# Side chains at the interface of a minibinder and a DUF6265 protein

The target is a DUF6265 domain-containing protein from Sphingomonadales.

Target sequence: MRLLPATLLLLATLAAGPATAQETRSAPPGHQPPPAQVAQLGWLAGSWVGEGIDGAPASETYSAPAGGIVAGHFVQTDGAGSVAFMEVVQIAQAGESLVYRLKHFGADLTGWEDKEQVVSFPLVAAEDGALYFDGLTLRRDGPDGLLSAVLVRGDDGTTQEYVFRYRRTAGG

Starting minibinder: GIKLSEMTFEQKKEFLQLQFPLTFLLRDYDEAVASGKASPEAIEKLRRLVRETAAGMEELAQTGKPDNRERALRMAAAARARVA

The predicted pose of the binder on its target:
């Protein structure tokens, strides 16, 4: 139950319910990204499916590490069988550390961000099976689960945490 | 304006399309300023991108069809003020 649903307050369910632990972490001022290597991210590779906005199907897919990156995408459906929007994603080697980058696109692949804008999340911490980027978390959720969470500033100055709980797809 | 809990899926998507590009630029701007490590050129690039994104939101509010028209104009004005 969430006051600010994951995507849209993940859930209209957080208005008065019990507190849930925040999944995302933010970089403190002057943060130095810790050492981590893209080559160690093989555990993330594959296709992960679950529910997103309003419980409508969502998915994330990540490549095996190659060339200093993991490439990927996120897809959000509208619950009626159509794509609502998607993201193209890159986890890249950034010096001795990692950065998570993305851009948003509509269903027709028209971009939402300006041509020069890339949304970036530098690494804050890495643990076994978990990557905490500045406002974005990817962590294992059991042997076949992946949790993805992102912190977004709302228009009233508050922040909102969107949490996606996925399972690995068969064959992928 | 419409409360988030009352939005249709399409209205929520339109809100996110307006919100995401701007809010992440403002986060990056705030972090660059607070760090003390960003060059003046990097900060000015972020200010320019914020202003360009706000201009796109203003255009969508005038010519688009999102139910978030007033919200888009308010967000654009606040963003411009933030980086002024």
């Amino acid at each position: 139950m969430r006051l600010l649903p994951a995507t849209l307050l993940l859930l209209a369910t957080l208005a008065a319910g019990p507190a849930t632990a925040q999944e995302t972490r933010s970089a403190p001022p002057g943060h130095q990204p810790p050492p981590a290597q893209v080559a160690q991210l093989g555990w993330l590779a594959g296709s992960w499916v679950g529910e997103g906005i309003d419980g409508a199907p969502a998915s994330e897919t990540y490549s095996a590490p190659a060339g200093g990156i993991v490439a990927g995408h996120f897809v959000q459906t509208d619950g009626a069988g159509s794509v609502a929007f998607m993201e193209v994603v890159q986890i890249a080697q950034a010096g001795e550390s990692l950065v998570y980058r993305l851009k948003h696109f509509g269903a027709d692949l028209t971009g939402w961000e300006d041509k020069e804008q890339v949304v970036s999340f530098p690494l804050v911490a890495a643990e076994d099976g978990a990557l905490y980027f500045d406002g974005l978390t990817l962590r294992r959720d059991g042997p076949d689960g992946l949790l993805s969470a992102v912190l977004v500033r709302g228009d009233d100055g508050t922040t909102q945490e969107y949490v996606f709980r996925y399972r690995r797809t068969a064959g992928g | 304006g419409i409360k988030l809990s009352e939005m249709t899926f399409e209205q929520k998507k339109e809100f996110l399309q307006l919100q995401f590009p701007l809010t992440f630029l403002l986060r990056d701007y705030d972090e660059a300023v607070a760090s003390g490590k960003a060059s003046p050129e990097a900060i000015e690039k972020l200010r320019r991108l914020v202003r360009e994104t706000a201009a796109g939101m203003e255009e969508l509010a005038q010519t688009g069809k999102p139910d978030n028209r007033e919200r888009a104009l308010r967000m654009a004005a606040a963003a411009r003020a933030r980086v002024a």

All structures and binding effects described here are computed predictions, and none has been measured at the bench.

## The first helix beside target Trp112 and Ala84

The first candidate carries Pro21→Leu, in the binder's first helix. The proline rests against target Trp112 and Glu113, and its backbone forms a hydrogen bond with target Gln117. Predicted binding is stronger than for the starting design, so this candidate becomes the incumbent, on which further edits are made.

Leu21 only grazes target Trp112, but the binder settles differently, bringing its Leu4, Phe9 and Leu16 against target Asp54, Ser82 and Ile53, respectively. Proline lacks the amide hydrogen that a regular helix needs, so the benefit probably comes from backbone geometry and the new seating.

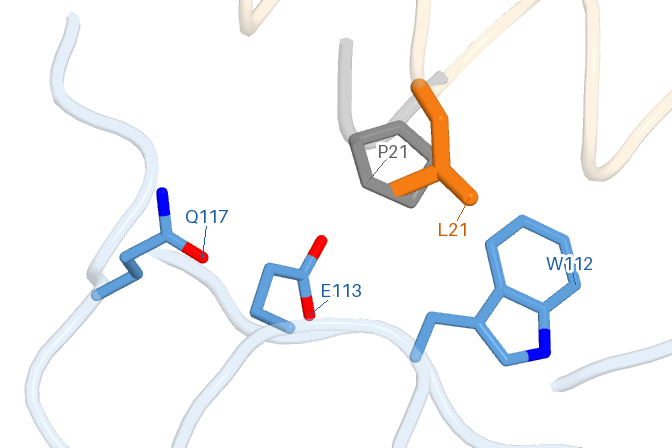
Pro21→Leu, with the old side chain in gray, the new one in orange, and target Trp112, Glu113 and Gln117 in blue. Here and below, any dashes link polar atoms that lie close in one sampled model; the text goes by what most predictions agree on, which may be fewer bonds.

Next, Leu21→Phe and Leu22→Glu come together with Met75→Gly in the third helix. The leucines brush target Trp112 and Arg153, respectively, while the methionine lies against target Gly154. This candidate scores far below the incumbent.

Phe21 meets target Trp112 and Glu113, and Glu22 meets target Arg153, but Gly75 holds no lasting contact and the binder shifts. Glycine both removes packing surface and tends to destabilize helices, which makes it a suspect, although any of the edits could be responsible.

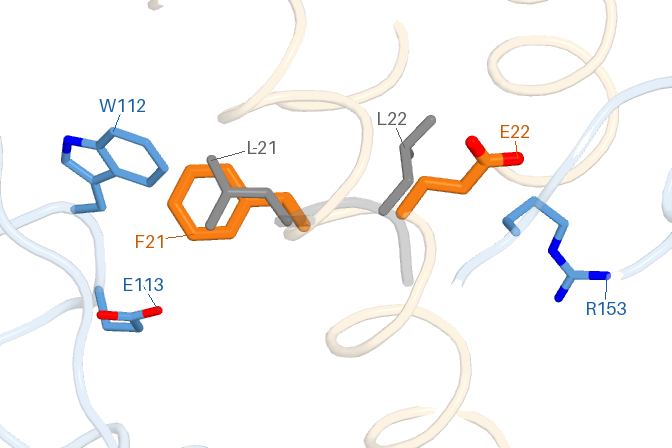
Leu21→Phe and Leu22→Glu beside target Trp112, Glu113 and Arg153.

Lys13→Val changes a first-helix residue that leans on target Ala84. The edit is predicted to impair binding. Valine makes only glancing contact with target Ile53, Ala84 and Phe85, and as the binder moves, its Phe20 leaves target Phe85. Lysine's long aliphatic stem may span a gap that a short, branched side chain cannot.

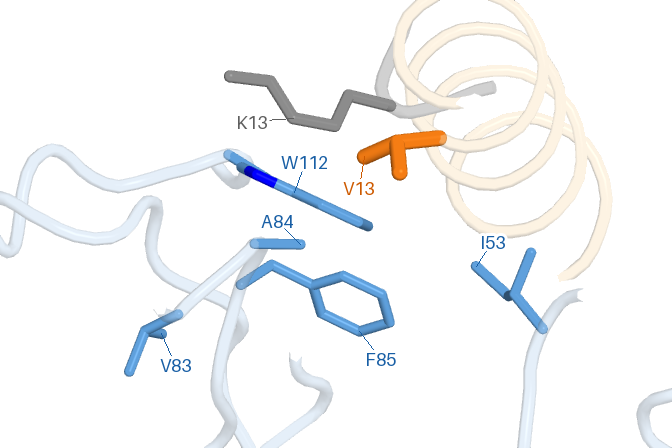
Lys13→Val with target Ile53, Val83, Ala84, Phe85 and Trp112.

## The strands around target His104 and Val152

Farther along the same helix comes Phe24→Asn. The phenylalanine ring covers target His104, Val119 and Phe121, all on strands. Predicted binding is much weaker with the substitution. Asn24 keeps only target Val119, and the binder's Phe20 also loses target His104. A small polar amide is presumably a poor match for this broad, largely nonpolar patch.

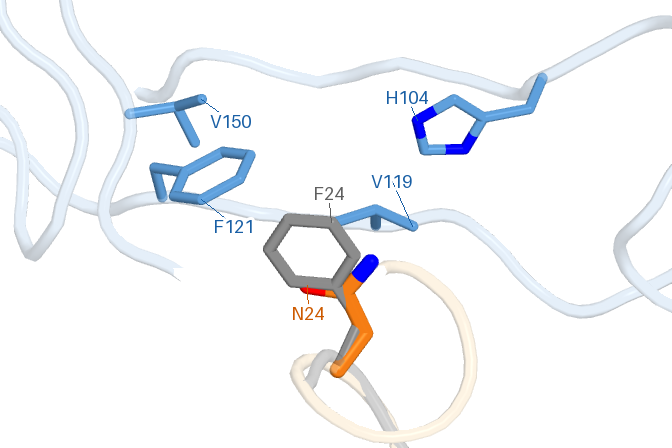
Phe24→Asn facing target His104, Val119, Phe121 and Val150.

Another candidate combines Lys13→Leu, Gln19→Ile and Phe20→Glu. In the incumbent, Lys13 touches target Ala84, while Gln19 lies against target Val152 and Tyr162 and hydrogen-bonds to that tyrosine and to the target's Arg153 backbone. Phe20 nestles among target Phe85, His104, Trp112, Val152 and Tyr162.

The combination is far inferior by the score. The binder can no longer be placed reliably, so no new contacts can be read. A carboxylate in the aromatic pocket is a likely cause, though the accompanying edits may contribute.

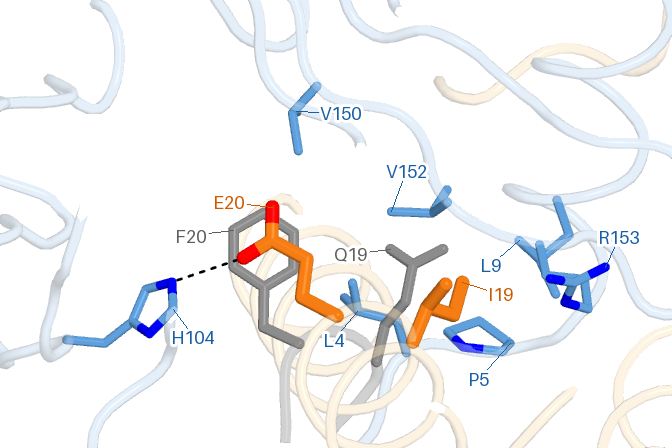
Phe20→Glu and Gln19→Ile, with target residues including His104, Val150, Val152 and Arg153.

Gln19→Phe and Phe20→Leu alter the same hydrogen-bonding glutamine and pocket-filling ring. This candidate is predicted to bind far more weakly than the incumbent. In a shifted complex, Phe19 touches only target Val152, and Leu20 reaches only target Phe85 and Trp112. Hydrophobicity alone seems insufficient here, but the cost of the missing hydrogen bonds cannot be separated from that of the emptier pocket.

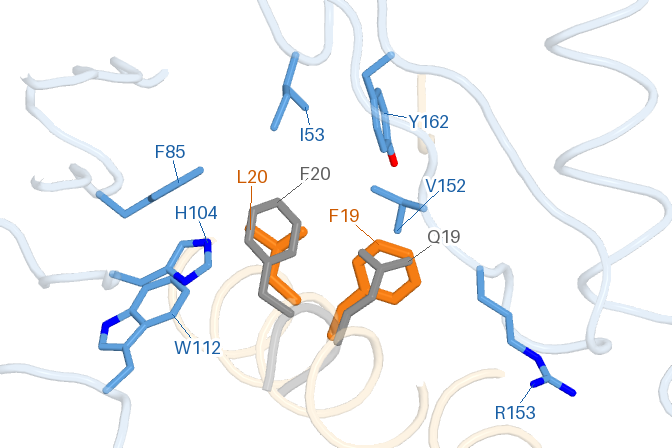
Phe20→Leu and Gln19→Phe among target Ile53, Phe85, His104, Trp112, Val152, Arg153 and Tyr162.

## The acidic loops and the aromatic pocket

On the third helix, Ala78→Gln replaces a methyl group that sits against Asp156 in a target loop. The candidate scores below the incumbent. Gln78 trades that contact for a hydrogen bond to the backbone of target Gly157, while the binder's Phe24 loses target His104. Accommodating the longer side chain may disturb packing elsewhere by more than the bond repays.

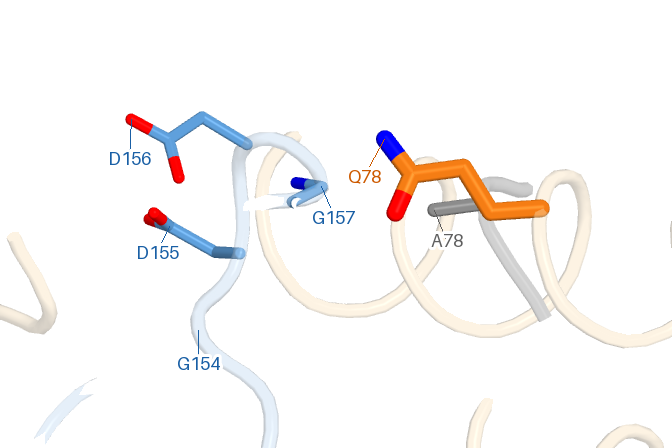
Ala78→Gln beside target Gly154, Asp155, Asp156 and Gly157.

Leu4→Phe lies in the binder's N-terminal loop, where the leucine contacts target Asp54. Predicted binding is weaker. The ring merely skims target Asp54 and Tyr162, and the binder's Phe20 and Phe24 lose target Phe85 and His104, respectively. A rigid ring probably fits this edge less well, with effects that reach the center.

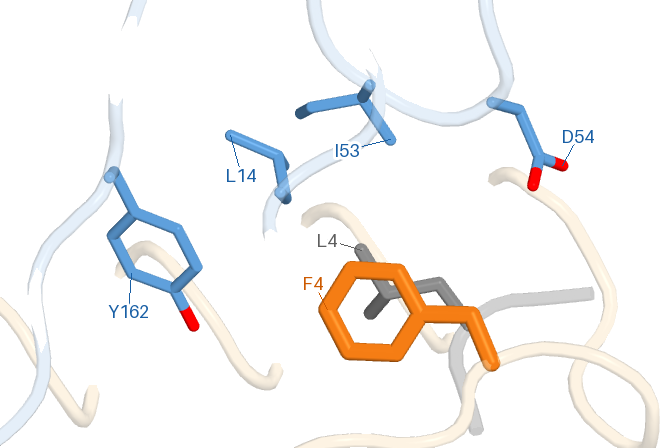
Leu4→Phe with target residues including Ile53, Asp54 and Tyr162.

Phe20→Asp changes only the ring held among target Phe85, His104, Trp112, Val152 and Tyr162. It is predicted to impair binding severely, and no dependable arrangement of the complex emerges. Aspartate would leave much of the pocket empty and be costly to strip of water. This supports the suspicion about glutamate at the same position.

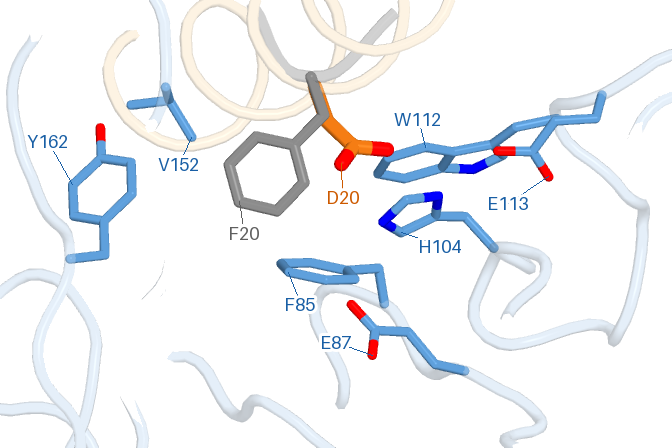
Phe20→Asp, laid onto the incumbent's pose, with target Phe85, Glu87, His104, Trp112, Glu113, Val152 and Tyr162.

## Around target Trp112 and Arg153

The next candidate pairs Gln17→Lys with Arg82→Glu. Gln17, in the first helix, rests on target Trp112, whereas Arg82, in the third, has no stable partner on the target. The candidate is predicted to bind more tightly and becomes the incumbent, carrying both edits forward with Leu21.

Lys17 stays on the tryptophan. Glu82 forms a salt bridge with target Arg153, as does the binder's Asp30. Giving that arginine acidic partners is an attractive explanation, but lysine can also interact favorably with an indole ring, and neither edit is tested alone.

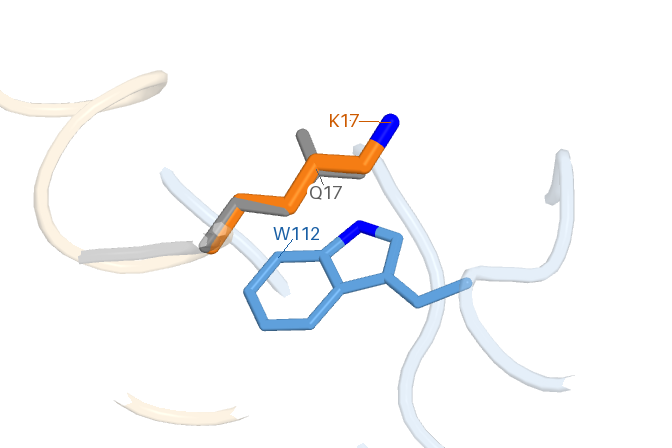
Gln17→Lys next to target Trp112.

Ala78→Ser returns to the third-helix alanine, which has no persistent target contact in this incumbent. Predicted binding is essentially unchanged, and alanine stays. Ser78 touches target Asp156 and hydrogen-bonds to target Arg153 and the Gly157 backbone. Meanwhile, that arginine loses its packing with binder Thr23 and its salt bridge with binder Asp30, so gains and losses may cancel.

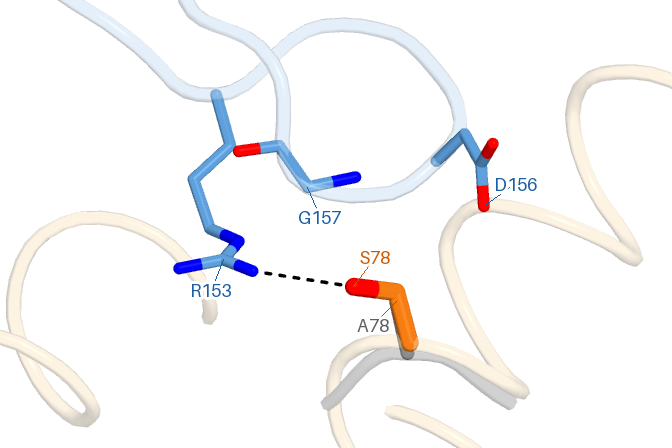
Ala78→Ser with target Arg153, Asp156 and Gly157.

## The flanks near target Asp54 and Asp155

Leu4→Lys, Phe9→Tyr and Leu21→Trp are made together. Leu4 contacts target Asp54, and Leu21 grazes target Trp112. Phe9, early in the first helix, lies across target Asp78, Ser82, Val83 and Ala84. By the score, this candidate is greatly inferior to the incumbent.

Lys4 finds no steady partner, despite the nearby acid. Tyr9 gains a hydrogen bond to the backbone of target Val83 but loses target Ala84, and Trp21 lies against target Glu113 and Gln117. Lost packing near the N-terminus or excess bulk at position 21 could each explain the result.

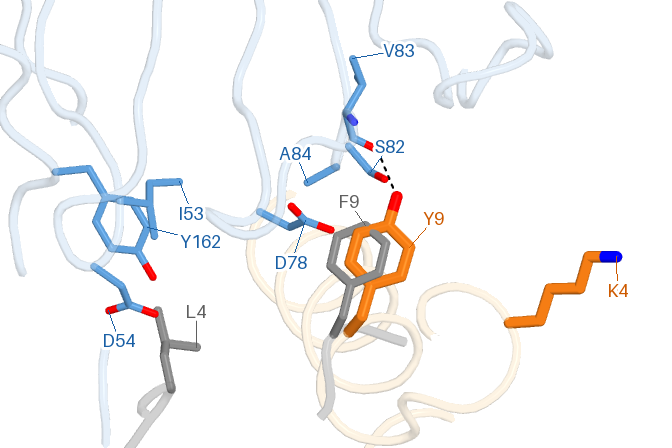
Phe9→Tyr and Leu4→Lys with target Ile53, Asp54, Asp78, Ser82, Val83, Ala84 and Tyr162.

Arg71→Lys exchanges a third-helix arginine that both touches target Asp155 and forms a salt bridge with it. The candidate scores about level with the incumbent and is not kept. Lysine preserves the packing without the salt bridge, suggesting that this ion pair contributes little.

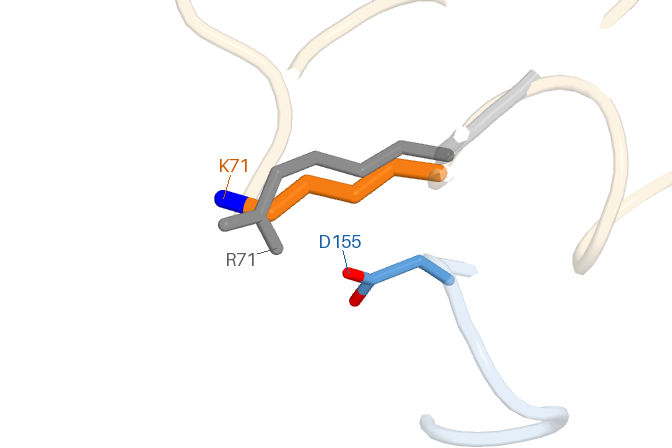
Arg71→Lys beside target Asp155.

Leu16→Ile moves a branch point in a first-helix side chain that contacts target Ile53 and Tyr162. The candidate is predicted to bind more weakly. Ile16 retains target Ile53 but loses the tyrosine, and the binder's Phe9 comes away from target Ser82 and Val83. Since the isomers are similarly hydrophobic, shape is the likely difference.

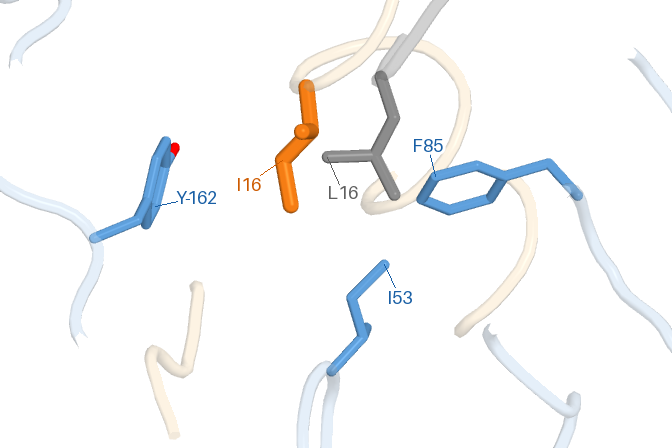
Leu16→Ile with target Ile53, Phe85 and Tyr162.

Leu21→Val, Gly64→Leu and Arg71→Lys make up the next candidate. Leu21 lightly touches target Trp112, Gly64 sits in a binder loop without lasting target contact, and Arg71 pairs with target Asp155. Together the edits are predicted to improve binding, and all pass into the new incumbent.

Val21 now sits against target Trp112, and the binder's Phe20 gains target Val150. Lys71 again packs without a salt bridge, and Leu64 has no steady target partner. Because Arg71→Lys alone makes little difference, the gain plausibly comes from valine's fit or from an effect of Leu64 that the contacts do not reveal.

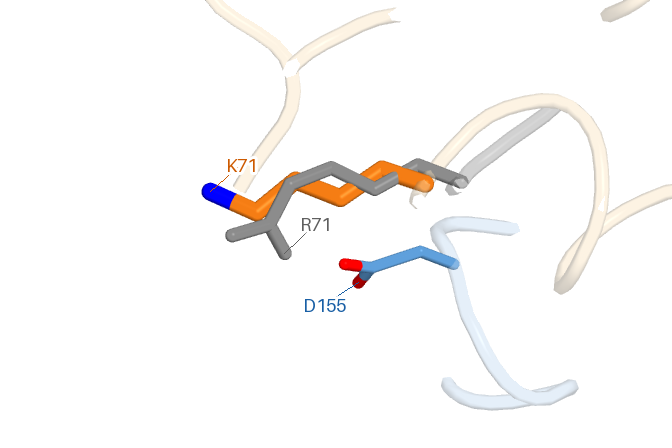
Arg71→Lys in the combined candidate, with target Asp155.

## The interface as a whole

This incumbent is the best of the series and scores far above the starting design. It differs from the start by Gln17→Lys, Pro21→Val, Gly64→Leu, Arg71→Lys and Arg82→Glu.

Final minibinder: GIKLSEMTFEQKKEFLKLQFVLTFLLRDYDEAVASGKASPEAIEKLRRLVRETAAGMEELAQTLKPDNREKALRMAAAARAEVA

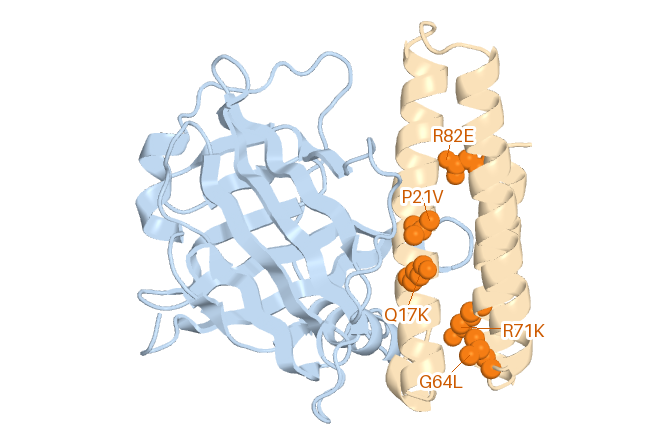
The final complex, with the target in pale blue, the binder in pale orange, and side chains that differ from the start as orange spheres.

The predictions favor a binder whose first helix lays Phe20 and Phe24 on the target's nonpolar strand surface. An acid at position 20 or a small amide at 24 brings a large predicted loss. Around these rings, leucine is preferred to phenylalanine at 4 and to isoleucine at 16, and lysine to valine at 13. The binder's Phe9 and hydrogen-bonding Gln19 look worth keeping, although they are changed only in combinations. Position 21 appears to suit a modest aliphatic residue better than proline, and large aromatics there occur only in combinations that score poorly.

At the rim, the favored design has Lys17 against target Trp112, acids at 30 and 82 beside target Arg153, and Met75 against the target's Gly154 and Asp155. Binder position 71 accepts lysine or arginine, and 78 is best kept small. The predictions give no reward for extra hydrogen bonds at the edge when existing packing is lost along the way.